# Mutating an antibody against the Pam3 baseplate plug gp18

The target is a cyanophage baseplate Pam3 plug gp18 domain-containing protein from an unclassified Caudoviricetes virus. The site lies mainly along its C-terminal helix and the short tail beyond.

Target sequence: MQLVQISAVPSQQFSIPLGGNNYDIKLYSIDGAMAYDLDINSQRLDNNGVWLISGFKMFNDVPLLVYRSQEVNGNLLLQISEDEIPDYTRFGLSQFLYYLTASEAEAYRTVTDL

The binder is an antibody Fv with a heavy chain (HC) and a light chain (LC), each numbered sequentially.

Starting sequences: VH: DVQLQESGPSLVKPSQTLSLTCSVTGDTKRYYGWSWIRKFPGNRLEYMGYVKNDGSTNYNPSLKSRISITRDTSKNQYYLDLNSVTTEDTATYYCANYGYAYWGQGTLVTVSA VL: DIVLTQSPATLSVTPGNSVSLSCRASQSVYFFLHWYQQKSHESPRLLIKAATTRLSGIPSRFSGSGSGTDFTLSINSVETEDFGMYFCQQLLGFNHTFGGGTKLEIK

Predicted structure:
């Protein structure tokens, strides 16, 4: 797993190489909830500017790529160590964003399949 | 929720194949797969392998040459075959779901001449 | 294989006291670690998933902590029904290896 550095701010956007791919990530707050947009290898340039994922809400224990077909390149998980919901004020304290390889995403499915 | 139960012979002779069945009841479609685990005398637990509902398998590398885990989805039954057993395969055998939240009661298998 | 080393092998405790059980991994498993209780003649019971998450129905006196290579199961105010074996298991590797166990017994 690789830590993705994120700031404790209401809105941020950045690009980062993860597992041989370039990830474009937006994290933002709407009415006390966290939302995200995500694109991989600038796929939006071949899709009329439409991001791979746009406007999805973050939930506890739910990786950002929700479909199994999307996990071929790995996944992203906000690890929350306290009894909290996704909250930008907690980023870097009790909430950390991780990149998981495809095999690590499989391991995560194992530990959360209850 | 699911309930799991192991069944099969309690005594197997060396060099034979150990064959066990895991029968699963309840909300079986909620869970992605099924695992086999054994406990040796002396309280040592060993992961053996799993089969997922899509048919994919994963085996403990030390067993890979002689283990097979298969499924009959119409019966909700999952099968362990361990070939060429020795007395060192004497253990209590458990099945569990892929996430290890639900376990069968276990079945003791003794390998003896 | 990822080796899990549990210590101590045996832990004697008077009911009412608190204990901590250790599990150390030979390489980082991040949070991909389970804790189990197994009493005599019973199946393993999953207590803690993913290093820190207590399962529904598990008493609040059980808690898990740690990540990476060093993990702890804590039992606050041990009760008589808590005596038995405790195992950790990692799920990162292809071989989902278990620790050797800690026997919790009455002092």
């Amino acid at each position: 797993m690789q830590l993705v550095q994120i700031s404790a701010v209401p809105s941020q956007q950045f690009s980062i190489p993860l597992g041989g791919n370039n990830y474009d990530i937006k994290l933002y707050s709407i009415d006390g909830a966290m939302a995200y947009d995500l694109d991989i290898n600038s796929q939006r340039l071949d899709n009329n500017g439409v991001w791979l994922i746009s406007g999805f809400k973050m939930f506890n224990d739910v990786p950002l790529l929700v479909y199994r077909s999307q996990e071929v390149n790995g996944n992203l998980l906000l690890q929350i160590s306290e009894d909290e919901i996704p909250d930008y004020t907690r980023f870097g304290l009790s909430q950390f964003l991780y990149y998981l390889t495809a095999s690590e995403a499989e391991a995560y499915r194992t530990v959360t399949d209850l | 929720d699911v309930q799991l139960q192991e069944s099969g012979p309690s005594l197997v002779k060396p060099s034979q194949t150990l064959s066990l069945t895991c029968s699963v009841t309840g909300d079986t479609k909620r869970y992605y797969g099924w695992s086999w685990i054994r406990k040796f005398p002396g309280n040592r637990l060993e992961y053996m392998g799993y089969v997922k509902n899509d048919g994919s398998t994963n085996y403990n590398p030390s067993l890979k040459s002689r283990i097979s885990i298969t499924r009959d989805t119409s019966k909700n039954q999952y099968y362990l075959d361990l070939n060429s057993v020795t007395t060192e395969d004497t253990a209590t055998y458990y099945c569990a779901n892929y996430g290890y939240a639900y376990w069968g009661q276990g079945t003791l298998v003794t390998v003896s001449a | 294989d990822i080796v899990l080393t549990q210590s101590p092998a045996t832990l004697s405790v008077t009911p009412g006291n608190s204990v901590s059980l250790s599990c150390r991994a030979s390489q980082s498993v991040y949070f991909f670690l389970h804790w189990y209780q197994q009493k005599s003649h019973e199946s393993p019971r999953l207590l803690i998933k993913a290093a820190t998450t207590r399962l529904s129905g598990i008493p609040s006196r059980f808690s898990g902590s740690g990540s990476g290579t060093d993990f702890t199961l804590s039992i606050n105010s041990v009760e008589t029904e808590d005596f038995g074996m405790y195992f950790c298991q990692q799920l990162l590797g292809f071989n989902h290896t278990f620790g050797g166990g800690t026997k919790l017994e009455i002092k």

All structures and binding changes here are computed, not measured. Each step mutates the best design so far, called the reference. The first reference is the starting design, which cannot be placed reliably on the target.

## HC Y32R/G99R and LC K49W/L92I

Can this variant out-bind the reference? No, it is predicted to fall short. It adds positive charges to CDR-H1 and CDR-H3, puts tryptophan in the LC framework and reshapes a CDR-L3 side chain. Neither design docks convincingly, so contacts cannot explain the loss.

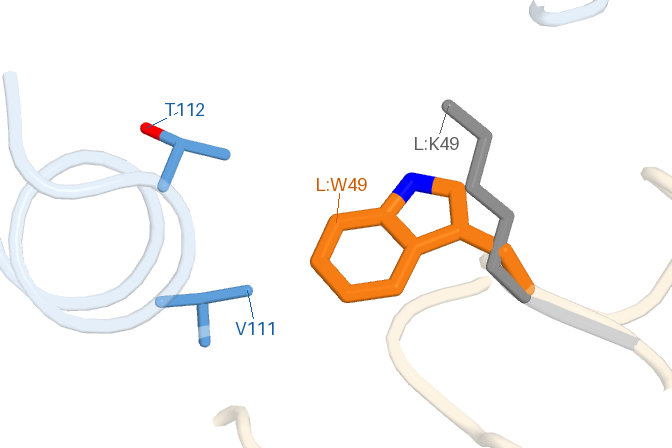
LC K49W near target V111 and T112, with the old binder laid onto the new pose (old side chain gray, new orange, target blue). These views use one predicted model apiece and draw its polar contacts as dashes; a bond that most other predictions lack is treated as absent in the text.

## LC Y30K/F32W

Could LC Y30K/F32W give the binder a tighter hold? No, the modelled hold is looser. CDR-L1 gains a charge and a larger ring, but the binder's position stays uncertain.

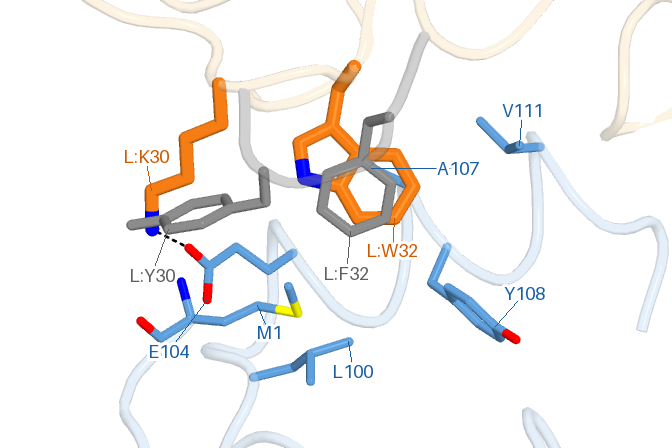
LC Y30K/F32W with target M1, E104, A107, Y108 and V111.

## LC F31Q

What does LC F31Q do to target engagement? It probably weakens it, the prediction says. This CDR-L1 position may prefer an aromatic ring to a polar amide, though no dependable structure shows why.

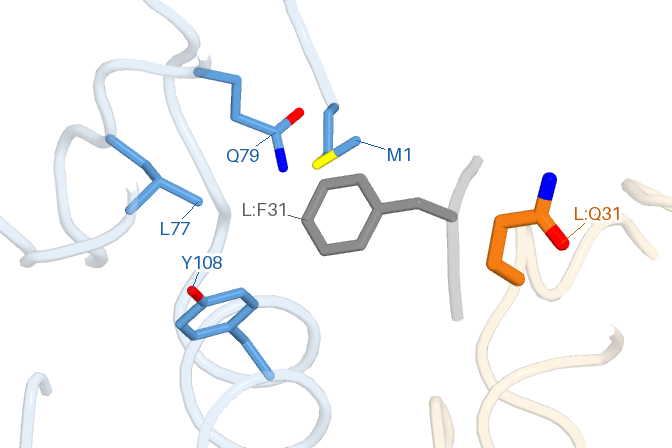
LC F31Q with target M1, L77, Q79 and Y108.

## LC Y30A/L91G

Would LC Y30A/L91G bind more weakly than the reference, or more strongly? More weakly, by prediction. Both mutations strip away bulk, in CDR-L1 and CDR-L3, and no clear binding mode emerges.

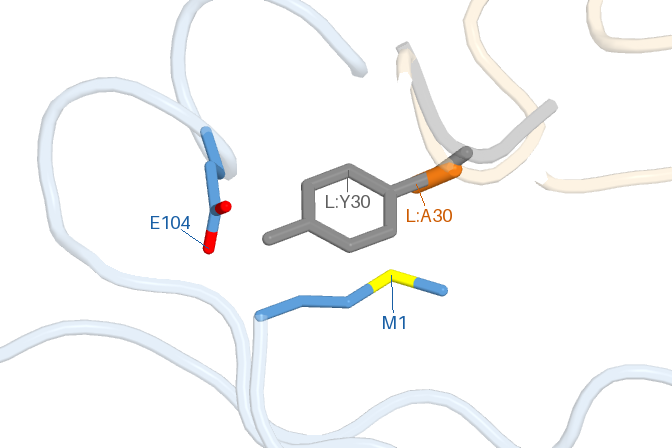
LC Y30A with target M1 and E104.

## HC Y98E and LC F31Q

Does this pair raise, lower or preserve binding? It lowers computed binding, with the interface still unresolved. LC F31Q already loses alone, so the effect of the new CDR-H3 acid is unclear.

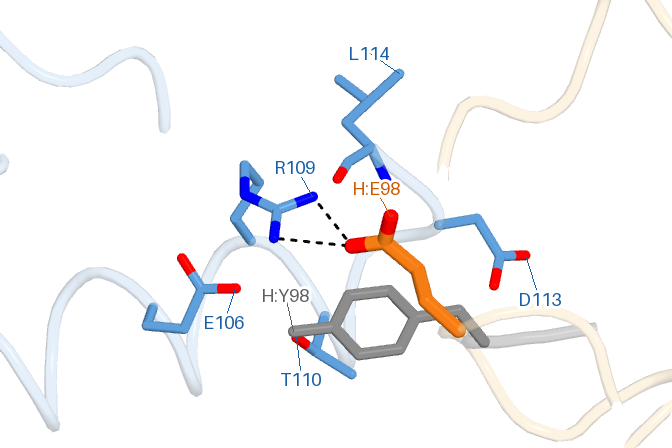
HC Y98E with target E106, R109, T110 and D113.

## LC L91W

Would ordering LC L91W give us a better binder? No, it is expected to be worse. Tryptophan may be too large for this CDR-L3 position, but without a trustworthy complex that is a guess.

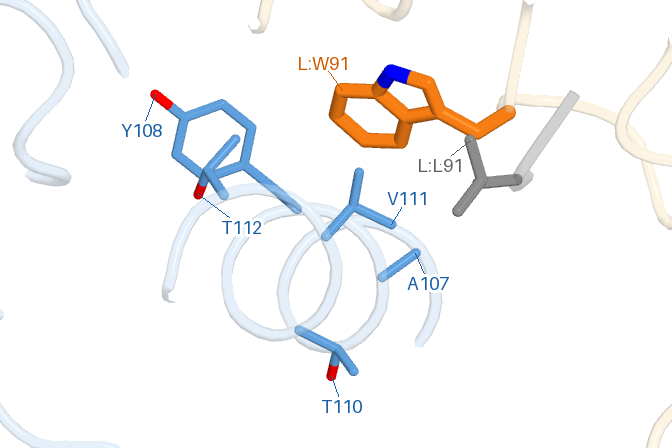
LC L91W with target A107, Y108, T110 and V111.

## HC R30S/K52D

Can HC R30S/K52D out-bind the reference? No, its predicted binding falls short. CDR-H1 loses a positive charge and CDR-H2 has one reversed. That may suit an acidic target poorly, though no reliable contacts confirm it.

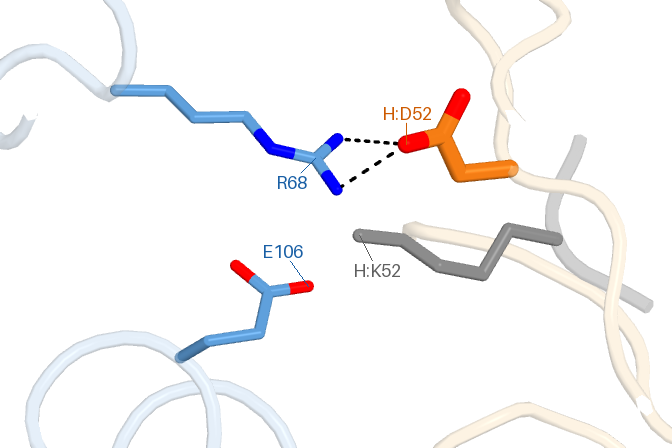
HC K52D with target R68 and E106.

## HC G99N

Could HC G99N tighten the hold? No, the computed hold loosens. Glycine permits unusual backbone turns that CDR-H3 may need, but the docking is too uncertain to tell.

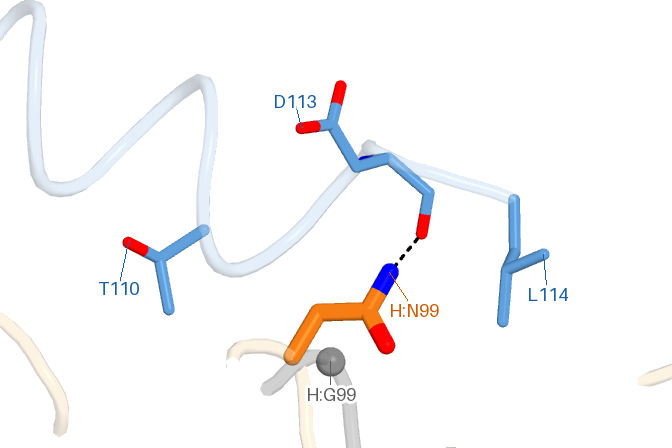
HC G99N with target T110, D113 and L114.

## HC Y31G/G99N

How does HC Y31G/G99N affect engagement? Weaker engagement is predicted. Removing a CDR-H1 ring neither rescues HC G99N nor settles the binder in place. The starting design remains the reference.

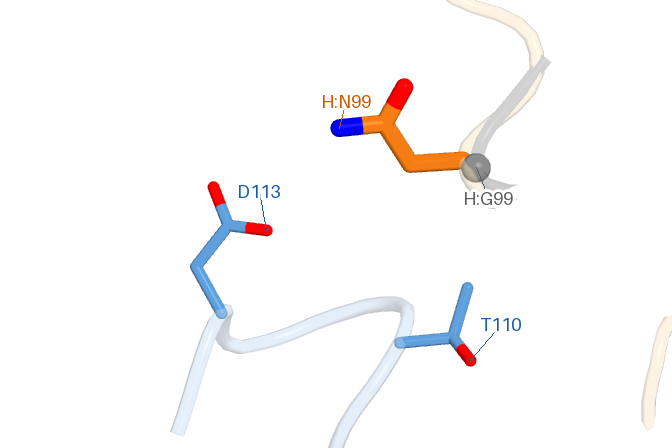
HC G99N with target T110 and D113, the old binder laid onto the new pose.

## LC Y30N/F31Y

Would LC Y30N/F31Y make binding weaker or stronger? Stronger, according to the model, and it becomes the reference.

A defined interface now appears. LC Y31 rests against target M1, while LC N30 only grazes target M1 and E104. Unlike the earlier glutamine, tyrosine keeps a ring at LC 31, which plausibly suits methionine. Still, neither mutation can take the credit alone.

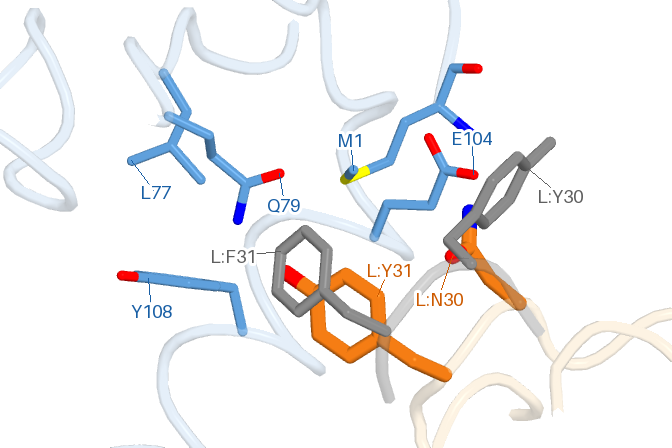
LC Y30N/F31Y with target M1, Q79, E104 and Y108.

## HC R30V/Y32E/Y98N and LC L92I

Do these mutations raise, lower or preserve binding? They lower predicted binding sharply.

In the reference, HC Y32 lies against target R68 and D113, with a backbone hydrogen bond to the latter. HC Y98 hydrogen-bonds to target E106 and T110, HC R30 brushes the target's tail, and LC L92 meets target E104. The variant no longer docks reliably. Losing two rings and putting an acid beside target D113 could both contribute.

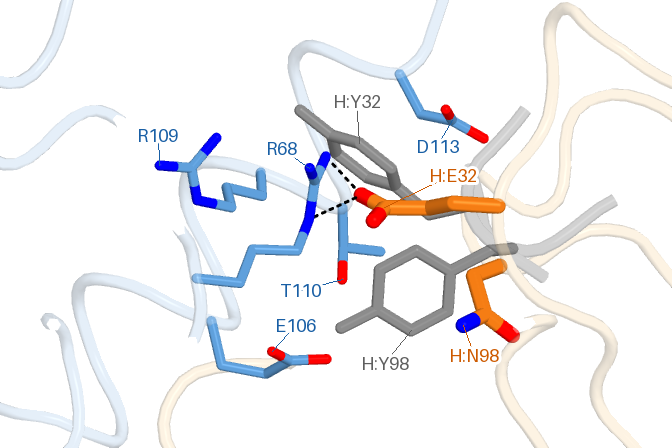
HC Y32E/Y98N with target R68, E106, T110 and D113.

## HC Y98R and LC N30P

Would ordering this pair get us a better binder? Yes, a better one is predicted, and both mutations carry forward.

At HC 98, the hydrogen bond to target E106 becomes a salt bridge, while a hydrogen bond to target T110 remains. The charge pairing may outweigh having the target's positive R68 nearby. LC P30 settles against target M1, and HC N97 shifts its hydrogen bond from target D113 to the backbone of target L114.

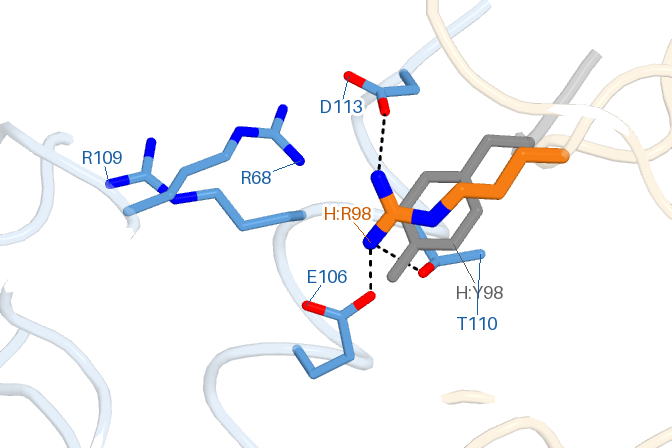
HC Y98R with target R68, E106, R109, T110 and D113.

## HC K29V/Y50T/K52R and LC P30N

Can this variant out-bind the reference? Yes, in the model it can, and it takes over as the reference.

HC R52 keeps lysine's salt bridge to target E106 and also leans on target R68 despite their like charges, as flat arginine groups can. HC T50 gives up tyrosine's hydrogen bond to target E106, HC 29 has no lasting contact either way, and LC 30 returns to a glancing one. Elsewhere, HC G33 gains a backbone hydrogen bond to target D113, and HC R98 no longer sits close to target R68. The gain cannot be assigned to one mutation.

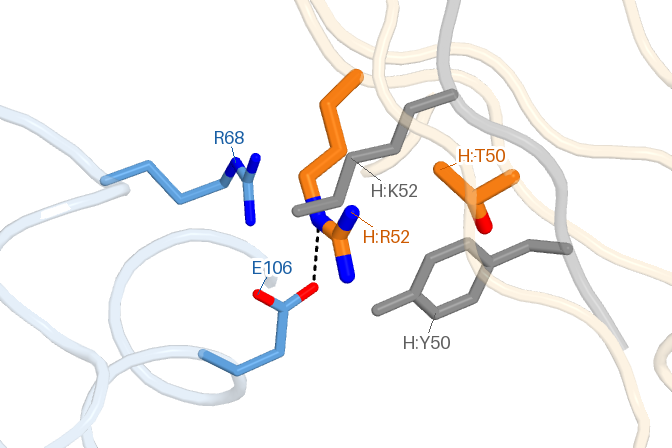
HC Y50T/K52R with target R68 and E106.

## HC R98Y

Could HC R98Y give a tighter hold? No, the predicted hold is far looser, so arginine stays.

In this reference, HC R98 forms salt bridges with target E106 and D113. Tyrosine offers hydrogen bonds to target R68, E106 and T110 instead, and the HC G33 bond to target D113 disappears. This single mutation suggests that positive charge between the two acids matters more than neutral hydrogen bonding.

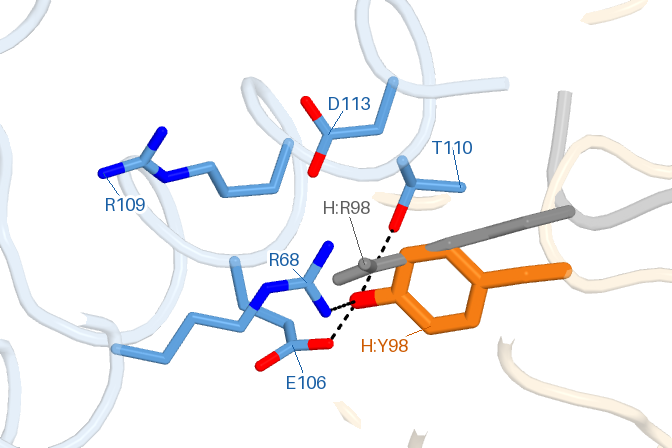
HC R98Y with target R68, E106, R109, T110 and D113.

## HC Y32H

What follows for engagement from HC Y32H? The model expects it to strengthen, making this the new reference.

Tyrosine simply rests against target D113 and L114. Histidine keeps the leucine contact and hydrogen-bonds to the aspartate. The smaller, polar ring probably fits this partly charged, partly greasy tail better.

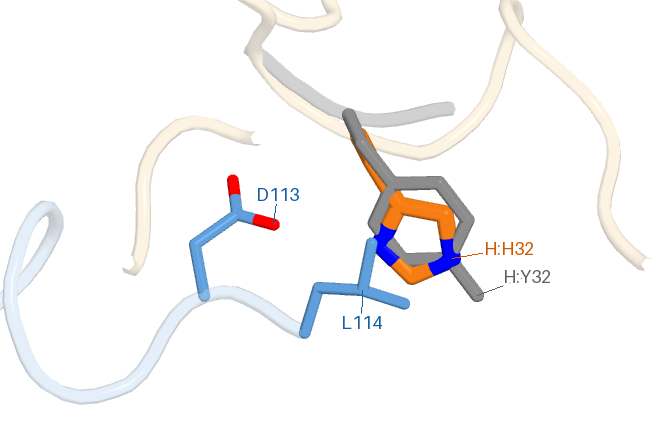
HC Y32H with target D113 and L114.

## HC D27L/H32R

Would HC D27L/H32R bind more weakly or more strongly? Probably neither: predicted binding is roughly equal, and the reference stands.

HC R32 still touches target L114 and hydrogen-bonds to its backbone rather than to target D113, perhaps an even trade. HC L27 loses the aspartate's faint contact with target L114, and HC Y102 also lets go of that residue.

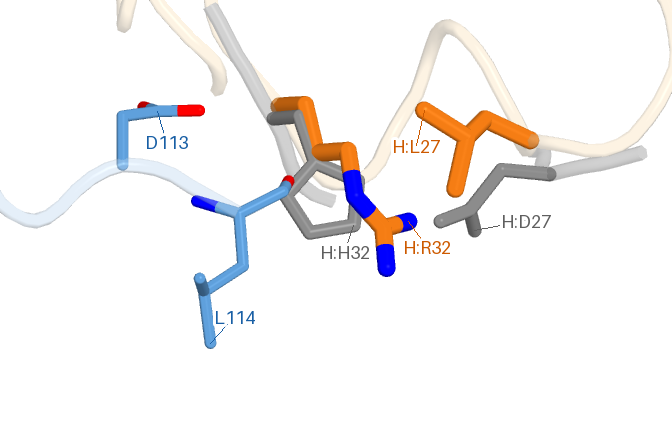
HC D27L/H32R with target D113 and L114.

## The resulting design

The best design carries HC K29V/Y32H/Y50T/K52R/Y98R and LC Y30N/F31Y. It is predicted to bind far better than the start, with a confidently modelled interface.

Final sequences: VH: DVQLQESGPSLVKPSQTLSLTCSVTGDTVRYHGWSWIRKFPGNRLEYMGTVRNDGSTNYNPSLKSRISITRDTSKNQYYLDLNSVTTEDTATYYCANRGYAYWGQGTLVTVSA VL: DIVLTQSPATLSVTPGNSVSLSCRASQSVNYFLHWYQQKSHESPRLLIKAATTRLSGIPSRFSGSGSGTDFTLSINSVETEDFGMYFCQQLLGFNHTFGGGTKLEIK

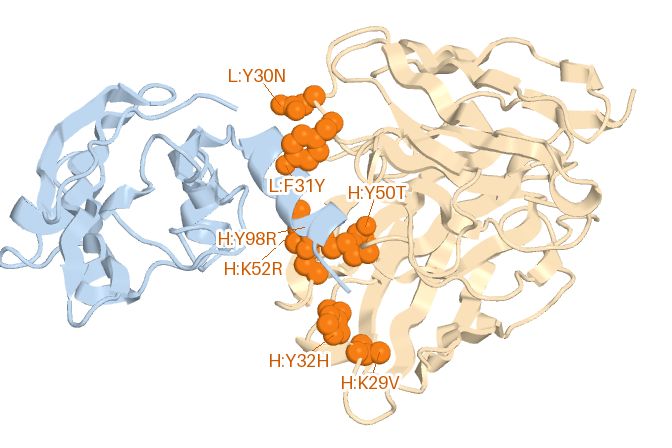
The whole final complex, target pale blue and binder pale orange, with side chains that differ from the start as orange spheres.

## What this target wants

The predictions favor positive charge facing target E106, supplied by arginines at HC 52 and HC 98, with the clearest evidence for HC 98. Nearby, HC D54 and S56 answer target R68 with a salt bridge and a hydrogen bond.

At the target's tail, they favor a hydrogen-bond donor such as histidine at HC 32. HC G33 and N97 add hydrogen bonds, while aromatic HC W34 and Y102 cover target L114.

The favored LC surface is largely aromatic or hydrophobic. LC Y31 and F32 meet target M1, and LC F32, H34 and L91 gather around target V111. LC L92 and F94 line the helix, where LC G93 makes a backbone hydrogen bond with target S103.

The predictions argue against tyrosine at HC 98 and, from the less certain early complexes, glutamine at LC 31, tryptophan at LC 91 and asparagine at HC 99. Acids at HC 32, 52 and 98 also look unfavorable, although each appears only alongside other mutations.